# A helical minibinder for D-ribose pyranase

D-ribose pyranase is a bacterial enzyme that interconverts the ring forms of ribose. The site considered here is a patch of β-strands and an adjoining helix.

Target sequence: MTETGILNRDIAAELARMGHTDRLLIADAGLAIPDSTRVIDLSLAENVPTAVDVLKELLKHFSVEGIILSQATLDVSPSREREFKACFPPELPCQVVGHPYFRDELTRQVKFAIRTGDFTANSNIILISAGGPRWYCEKS

Starting binder, 72 residues: GPPNAGKSLRERIREARERAIARRRRSLQSQIEIAIGELAYIARNSDSPNAAREYAQVAAQLERLREQLAAV

All structures and binding effects here were predicted from modelled interfaces, and none was measured.

At the start, the binder's helix 1 lay across the site. Its Gln31 and Ile34 met target Gln95, its Glu38 and Tyr41 flanked target Tyr101, and its Arg44 formed a salt bridge with target Glu105. Each design made one or two swaps in the working design, meaning the best one so far.

## Helix 1 between target Gln95 and Tyr101

The first design was A35L/A56R. Binder Ala35 only grazed target Gln95, and Ala56, in helix 2, had no lasting contact. The pair likely favored complex formation and became the working design. Leu35 rested against Gln95 while Arg56 stayed clear of the target. Binder Ile34 gained a backbone hydrogen bond to target Tyr101, and Gln31 lost its own to Gln95. Leucine's longer reach may have helped, but neither swap was tested alone.

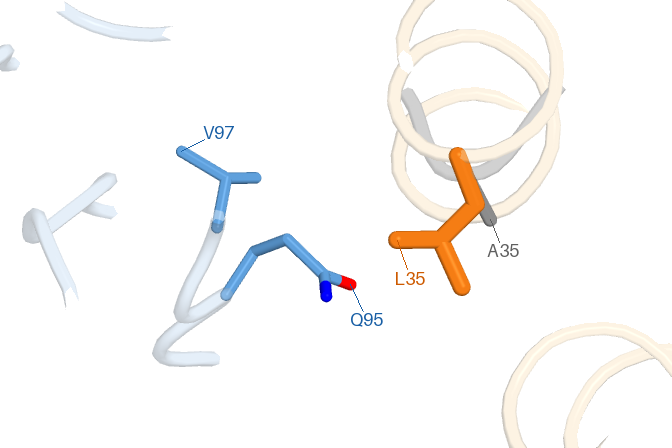
A35L near target Gln95 and Val97, with the old side chain in gray, the new one in orange and target residues in blue. In every panel, a dashed line is a polar contact in that particular model; some don't hold up in repeat predictions, and the text doesn't count them.

E38H replaced a glutamate that lay on target Val97 and Tyr101 and hydrogen-bonded to the Gly98 backbone. This variant was a stronger predicted binder than the working design and took its place. His38 kept those contacts, but the pose moved: binder Arg19 reached target Tyr136, binder Arg23 and Ser27 reached target His20, and Leu35 eased off Gln95. Shedding a negative charge may have suited this partly nonpolar spot near acidic target residues.

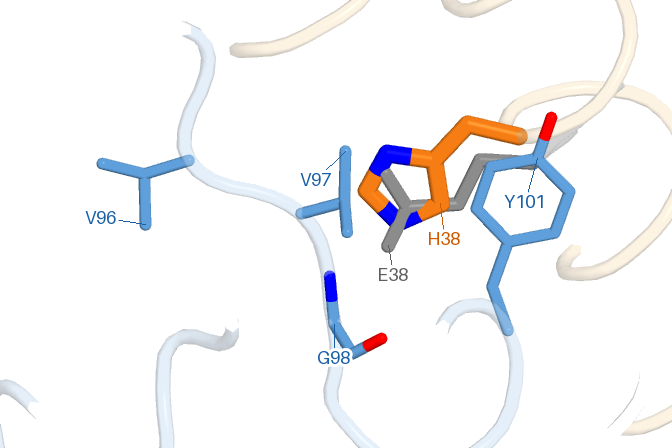
E38H among target Val96, Val97, Gly98 and Tyr101.

I34L changed a side chain nestled against target Arg23, Ile68 and Gln95. Following this swap, predicted binding was greatly reduced. Leu34 left Arg23 and added contacts with target Val97, Tyr101 and Leu106, while binder Ser27 lost its bond to His20. Leucine branches farther from the backbone than isoleucine, so shape probably mattered more than extra contact.

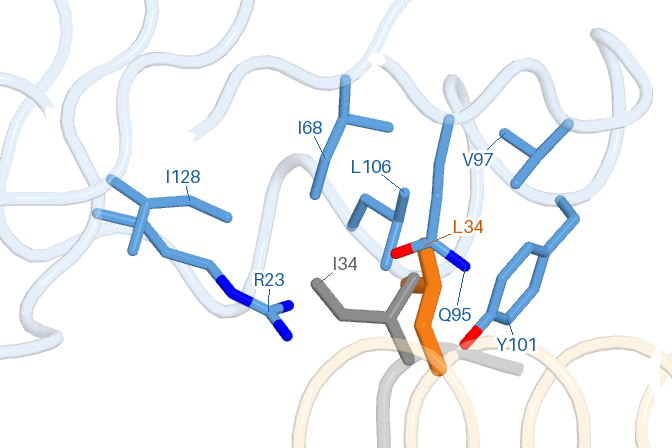
I34L with target Arg23, Ile68, Gln95, Val97, Tyr101 and Leu106.

Next came R12Q/L35F. Binder Arg12 had no regular partner, and Leu35 now only brushed target Gln95. The pair was predicted to hurt binding badly. The complex could not be modelled with confidence, leaving no contacts to explain why.

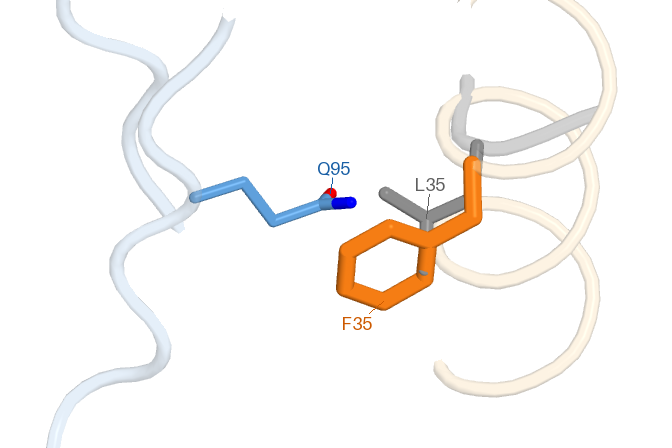
L35F beside target Gln95.

Q31R/H38Q altered binder Gln31, again touching and backbone-bonded to target Gln95, and His38, on Val97, Gly98 and Tyr101. It likely left complex formation about unaffected and was not kept. Arg31 held Gln95 and reached target Pro93, while Gln38 kept its packing but lost the Gly98 bond. Either both swaps were tolerated or their effects cancelled.

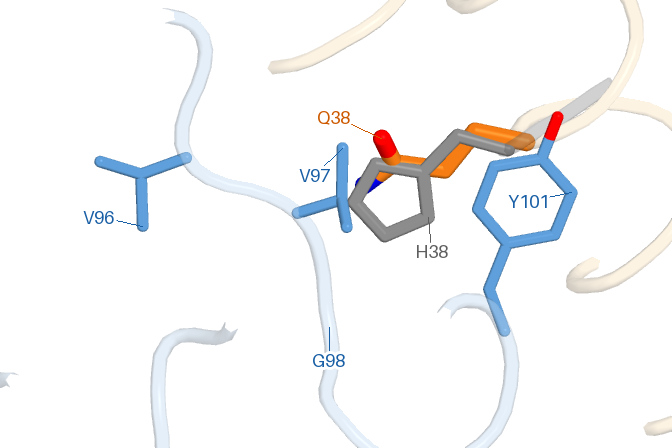
H38Q among target Val96, Val97, Gly98 and Tyr101.

R23F/H38W changed His38 again, along with binder Arg23, which touched target His20 and bonded to the Ala130 backbone. The variant was essentially no different from the working design in predicted binding and was set aside. Phe23 met target His20 and Trp135, and Trp38 spread over Val96, Val97, Gly98 and Tyr101. The added aromatic packing may have merely offset the lost side-chain hydrogen bonds.

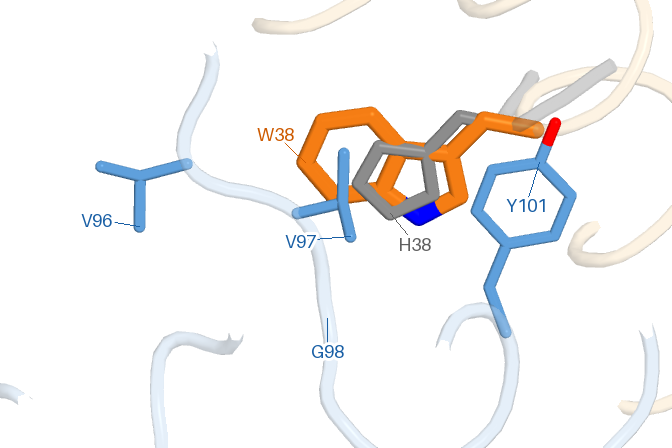
H38W against target Val96, Val97, Gly98 and Tyr101.

## Helix 1 from target His20 to Ile68

In A20W/S27Y, binder Ala20 had been free of the target, while Ser27 had hydrogen-bonded to target His20 and Glu65. After these swaps, modelled binding fell sharply. Trp20 found no partner, Tyr27 lay on target Pro93, and the repositioned binder lost contacts with target His20, Thr21 and Tyr136. Tyrosine may have been too bulky for serine's polar niche.

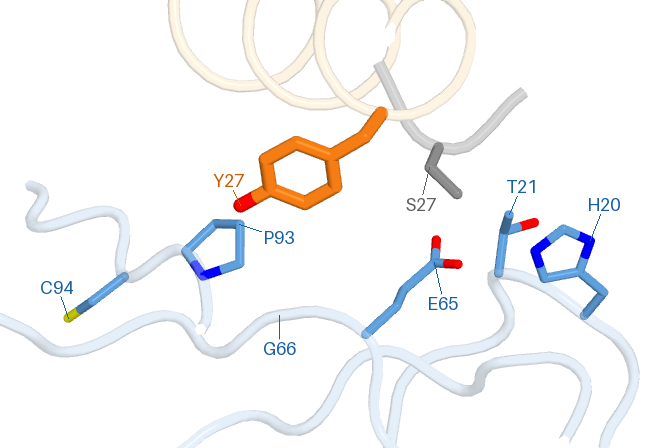
S27Y near target His20, Thr21, Glu65 and Pro93.

A20Y/L35F revisited the unengaged binder Ala20 and Leu35, at the edge of target Gln95. It was predicted to hurt binding severely and gave no reliable pose. Both Phe35 designs behaved this way, which suggests a poorly accommodated ring, although each carried another swap.

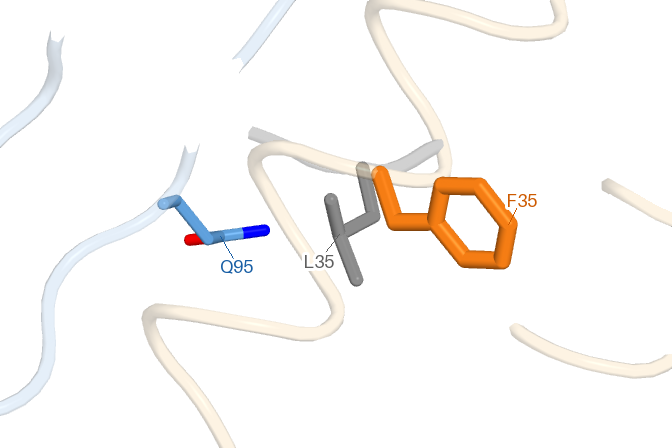
L35F next to target Gln95.

S30A/I34L trimmed binder Ser30, which touched target Thr21, and replaced Ile34 on Arg23, Ile68 and Gln95. It likely disfavored complex formation strongly. Ala30 only skimmed Gln95, Leu34 repeated its earlier contacts, and the binder slid away from target His20 and Tyr136. Since I34L alone had a similar predicted cost, the leucine could account for the result.

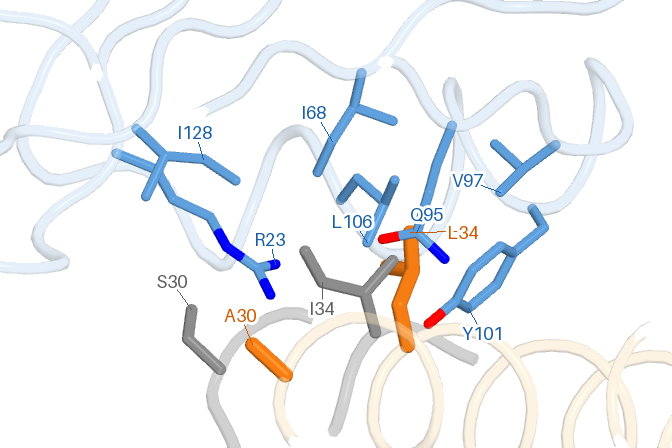
S30A/I34L with target Arg23, Ile68, Gln95, Val97, Tyr101 and Leu106.

S27T/Q31L changed binder Ser27, bonded to target His20 and Glu65, and Gln31, on target Gln95. This variant was a much weaker predicted binder than the working design. No trustworthy pose emerged, so the cause was unclear, though both swaps made a polar stretch more hydrophobic.

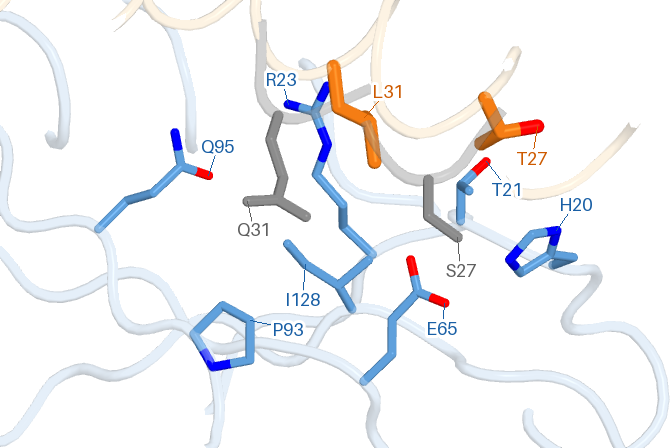
S27T/Q31L laid onto the earlier pose, near target His20, Glu65, Pro93 and Gln95.

A5Q/I34G paired a swap at binder Ala5, a loop residue away from the target, with removal of the side chain on target Arg23, Ile68 and Gln95. Predicted binding was then much reduced. Gln5 stayed unengaged and Gly34 scarcely reached target Arg23 and Tyr101. As the pose moved, binder Gln31 lost Gln95 and His38 lost its Gly98 bond. Glycine probably left a gap and loosened the helix.

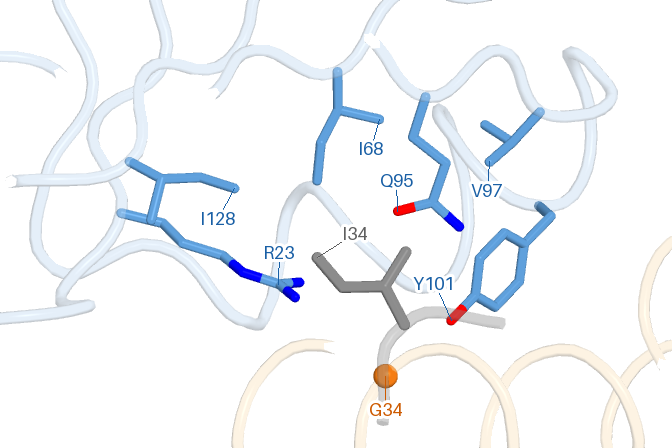
I34G facing target Arg23, Ile68, Gln95 and Tyr101.

I34T put a smaller, polar residue in the same place. It was expected to hurt binding greatly. Thr34 hydrogen-bonded to target Arg23 but lost Ile68, and the shift broke binder Ser27's bonds to His20 and Glu65. Taken with leucine and glycine, this suggested that the position needed isoleucine's branching and nonpolar bulk together.

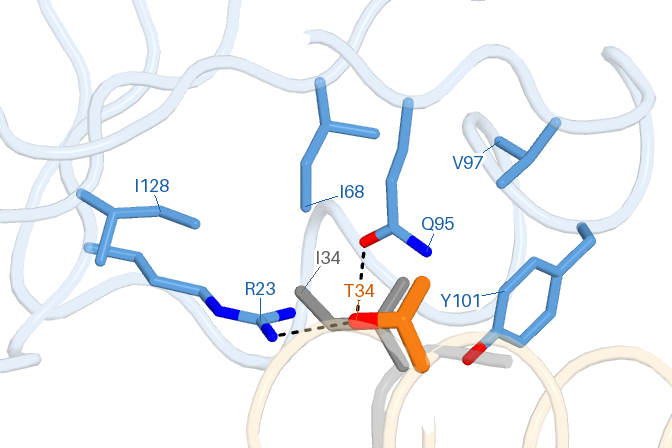
I34T facing target Arg23, Ile68, Gln95 and Tyr101.

S30W/Q31R enlarged binder Ser30, on target Thr21, and Gln31, on target Gln95. The pair likely favored complex formation and became the working design. Trp30 covered target Gly66, Pro93, Gln95 and Ile128, and Arg31 hydrogen-bonded to Gln95. In the new pose, binder Arg26 formed a salt bridge with target Glu65, Ser27 met Pro93 and Leu35 returned to Gln95, while contacts with His20 and Tyr136 were lost. A broad ring plausibly suited the shallow surface over Gly66, but Trp30 was never tested without Arg31.

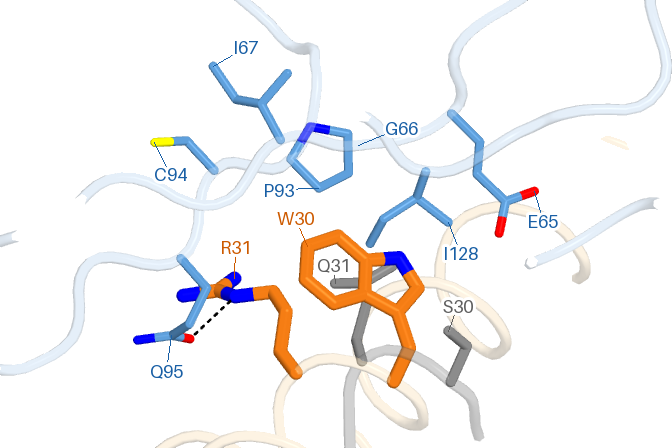
S30W/Q31R with target Glu65, Gly66, Pro93, Gln95 and Ile128.

## The N-terminal loop and the polar rim

P3E changed a binder loop residue that had no persistent target contact. The variant matched the working design in predicted binding and was not carried forward. Glu3 also stayed off the target, which probably explains the result.

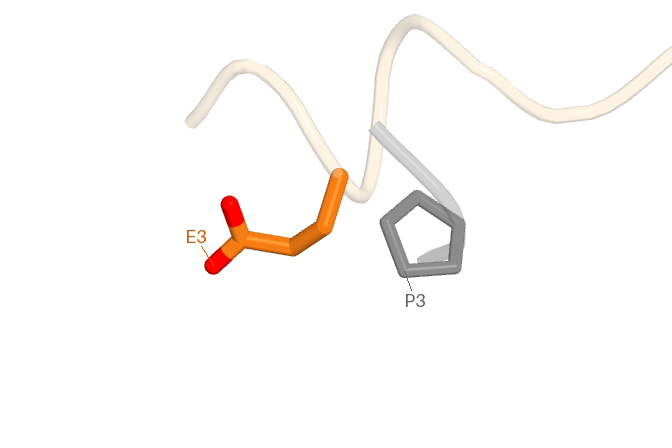
P3E with the old binder laid onto the new pose and no target residue close enough to draw.

R26L/Y41Q replaced binder Arg26, paired with target Glu65, and Tyr41, which lay across target Pro100, Tyr101, Asp104 and Glu105 and hydrogen-bonded to Asp104. Following these swaps, predicted binding was reduced. Leu26 barely reached target His20 and Glu65, and Gln41 lost Asp104. Giving up the salt bridge, the aromatic ring and its hydroxyl, or both may have been responsible.

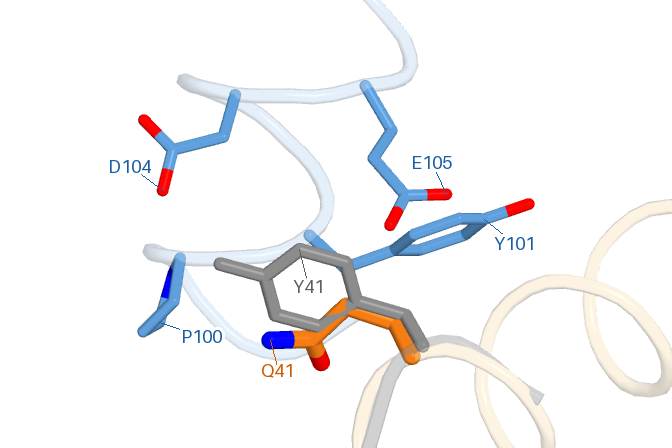
Y41Q against target Pro100, Tyr101, Asp104 and Glu105.

R31E/Q61Y changed binder Arg31 and, in helix 2, Gln61, both hydrogen-bonded to target Gln95. It was predicted to hurt binding considerably. Glu31 made only a backbone bond to Gln95, Tyr61 made no stable contact, and binder Trp30 and Leu35 came off Gln95. A new salt bridge between binder Glu33 and target Arg23 apparently did not make up for the disrupted grip on Gln95.

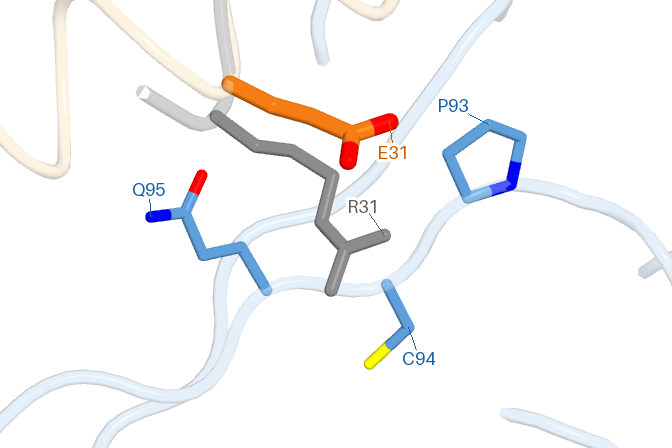
R31E near target Pro93, Cys94 and Gln95.

H38N/Q61Y shortened binder His38, on target Val97, Gly98 and Tyr101, and again replaced Gln61, bonded to Gln95. It likely disfavored complex formation heavily, and its pose was too uncertain to interpret. Both Tyr61 designs fared poorly, so asparagine could not be singled out.

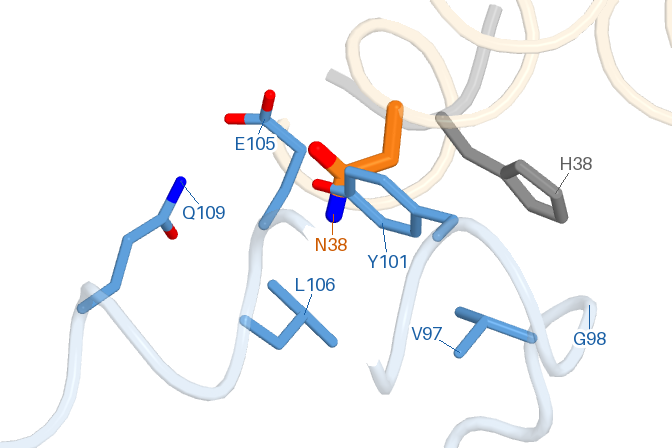
H38N laid onto the earlier pose, near target Val97, Gly98, Tyr101 and Glu105.

## The whole interface

The best design combined S30W/Q31R/A35L/E38H/A56R. It was predicted to bind far better than the starting binder, with a confidently modelled interface.

Final sequence: GPPNAGKSLRERIREARERAIARRRRSLQWRIEILIGHLAYIARNSDSPNAAREYRQVAAQLERLREQLAAV

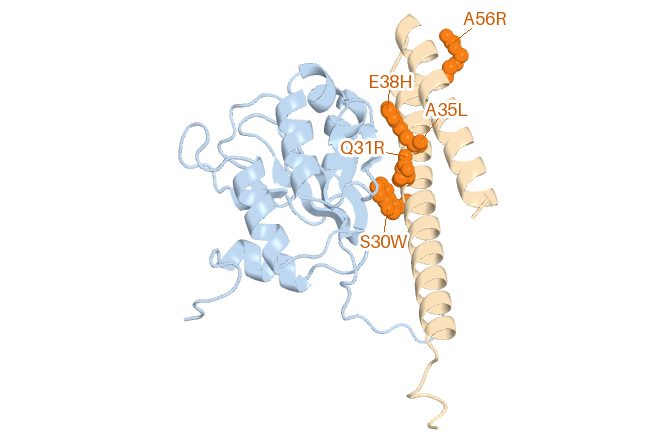
The final complex, with the target in pale blue, the binder in pale orange and side chains that differ from the start as orange spheres.

The predictions favored a helix anchored by isoleucine at binder position 34, against target Ile68 and Gln95. They favored Trp30 over target Gly66, Pro93 and Ile128, with Arg31, Leu35 and Gln61 gathered around Gln95. At position 38, facing target Val97 and Tyr101, histidine was preferred to glutamate, and glutamine and tryptophan appeared tolerable in paired swaps. The preferred design also kept Tyr41 on the target helix and set Arg26 and Arg44 opposite target Glu65 and Glu105.

The clearest things to avoid, by these predictions, were leucine, threonine or glycine at binder position 34. Evidence from paired swaps also argued against Phe35, Tyr61, Glu31, enlarging Ser27, and giving up Arg26 and Tyr41 together.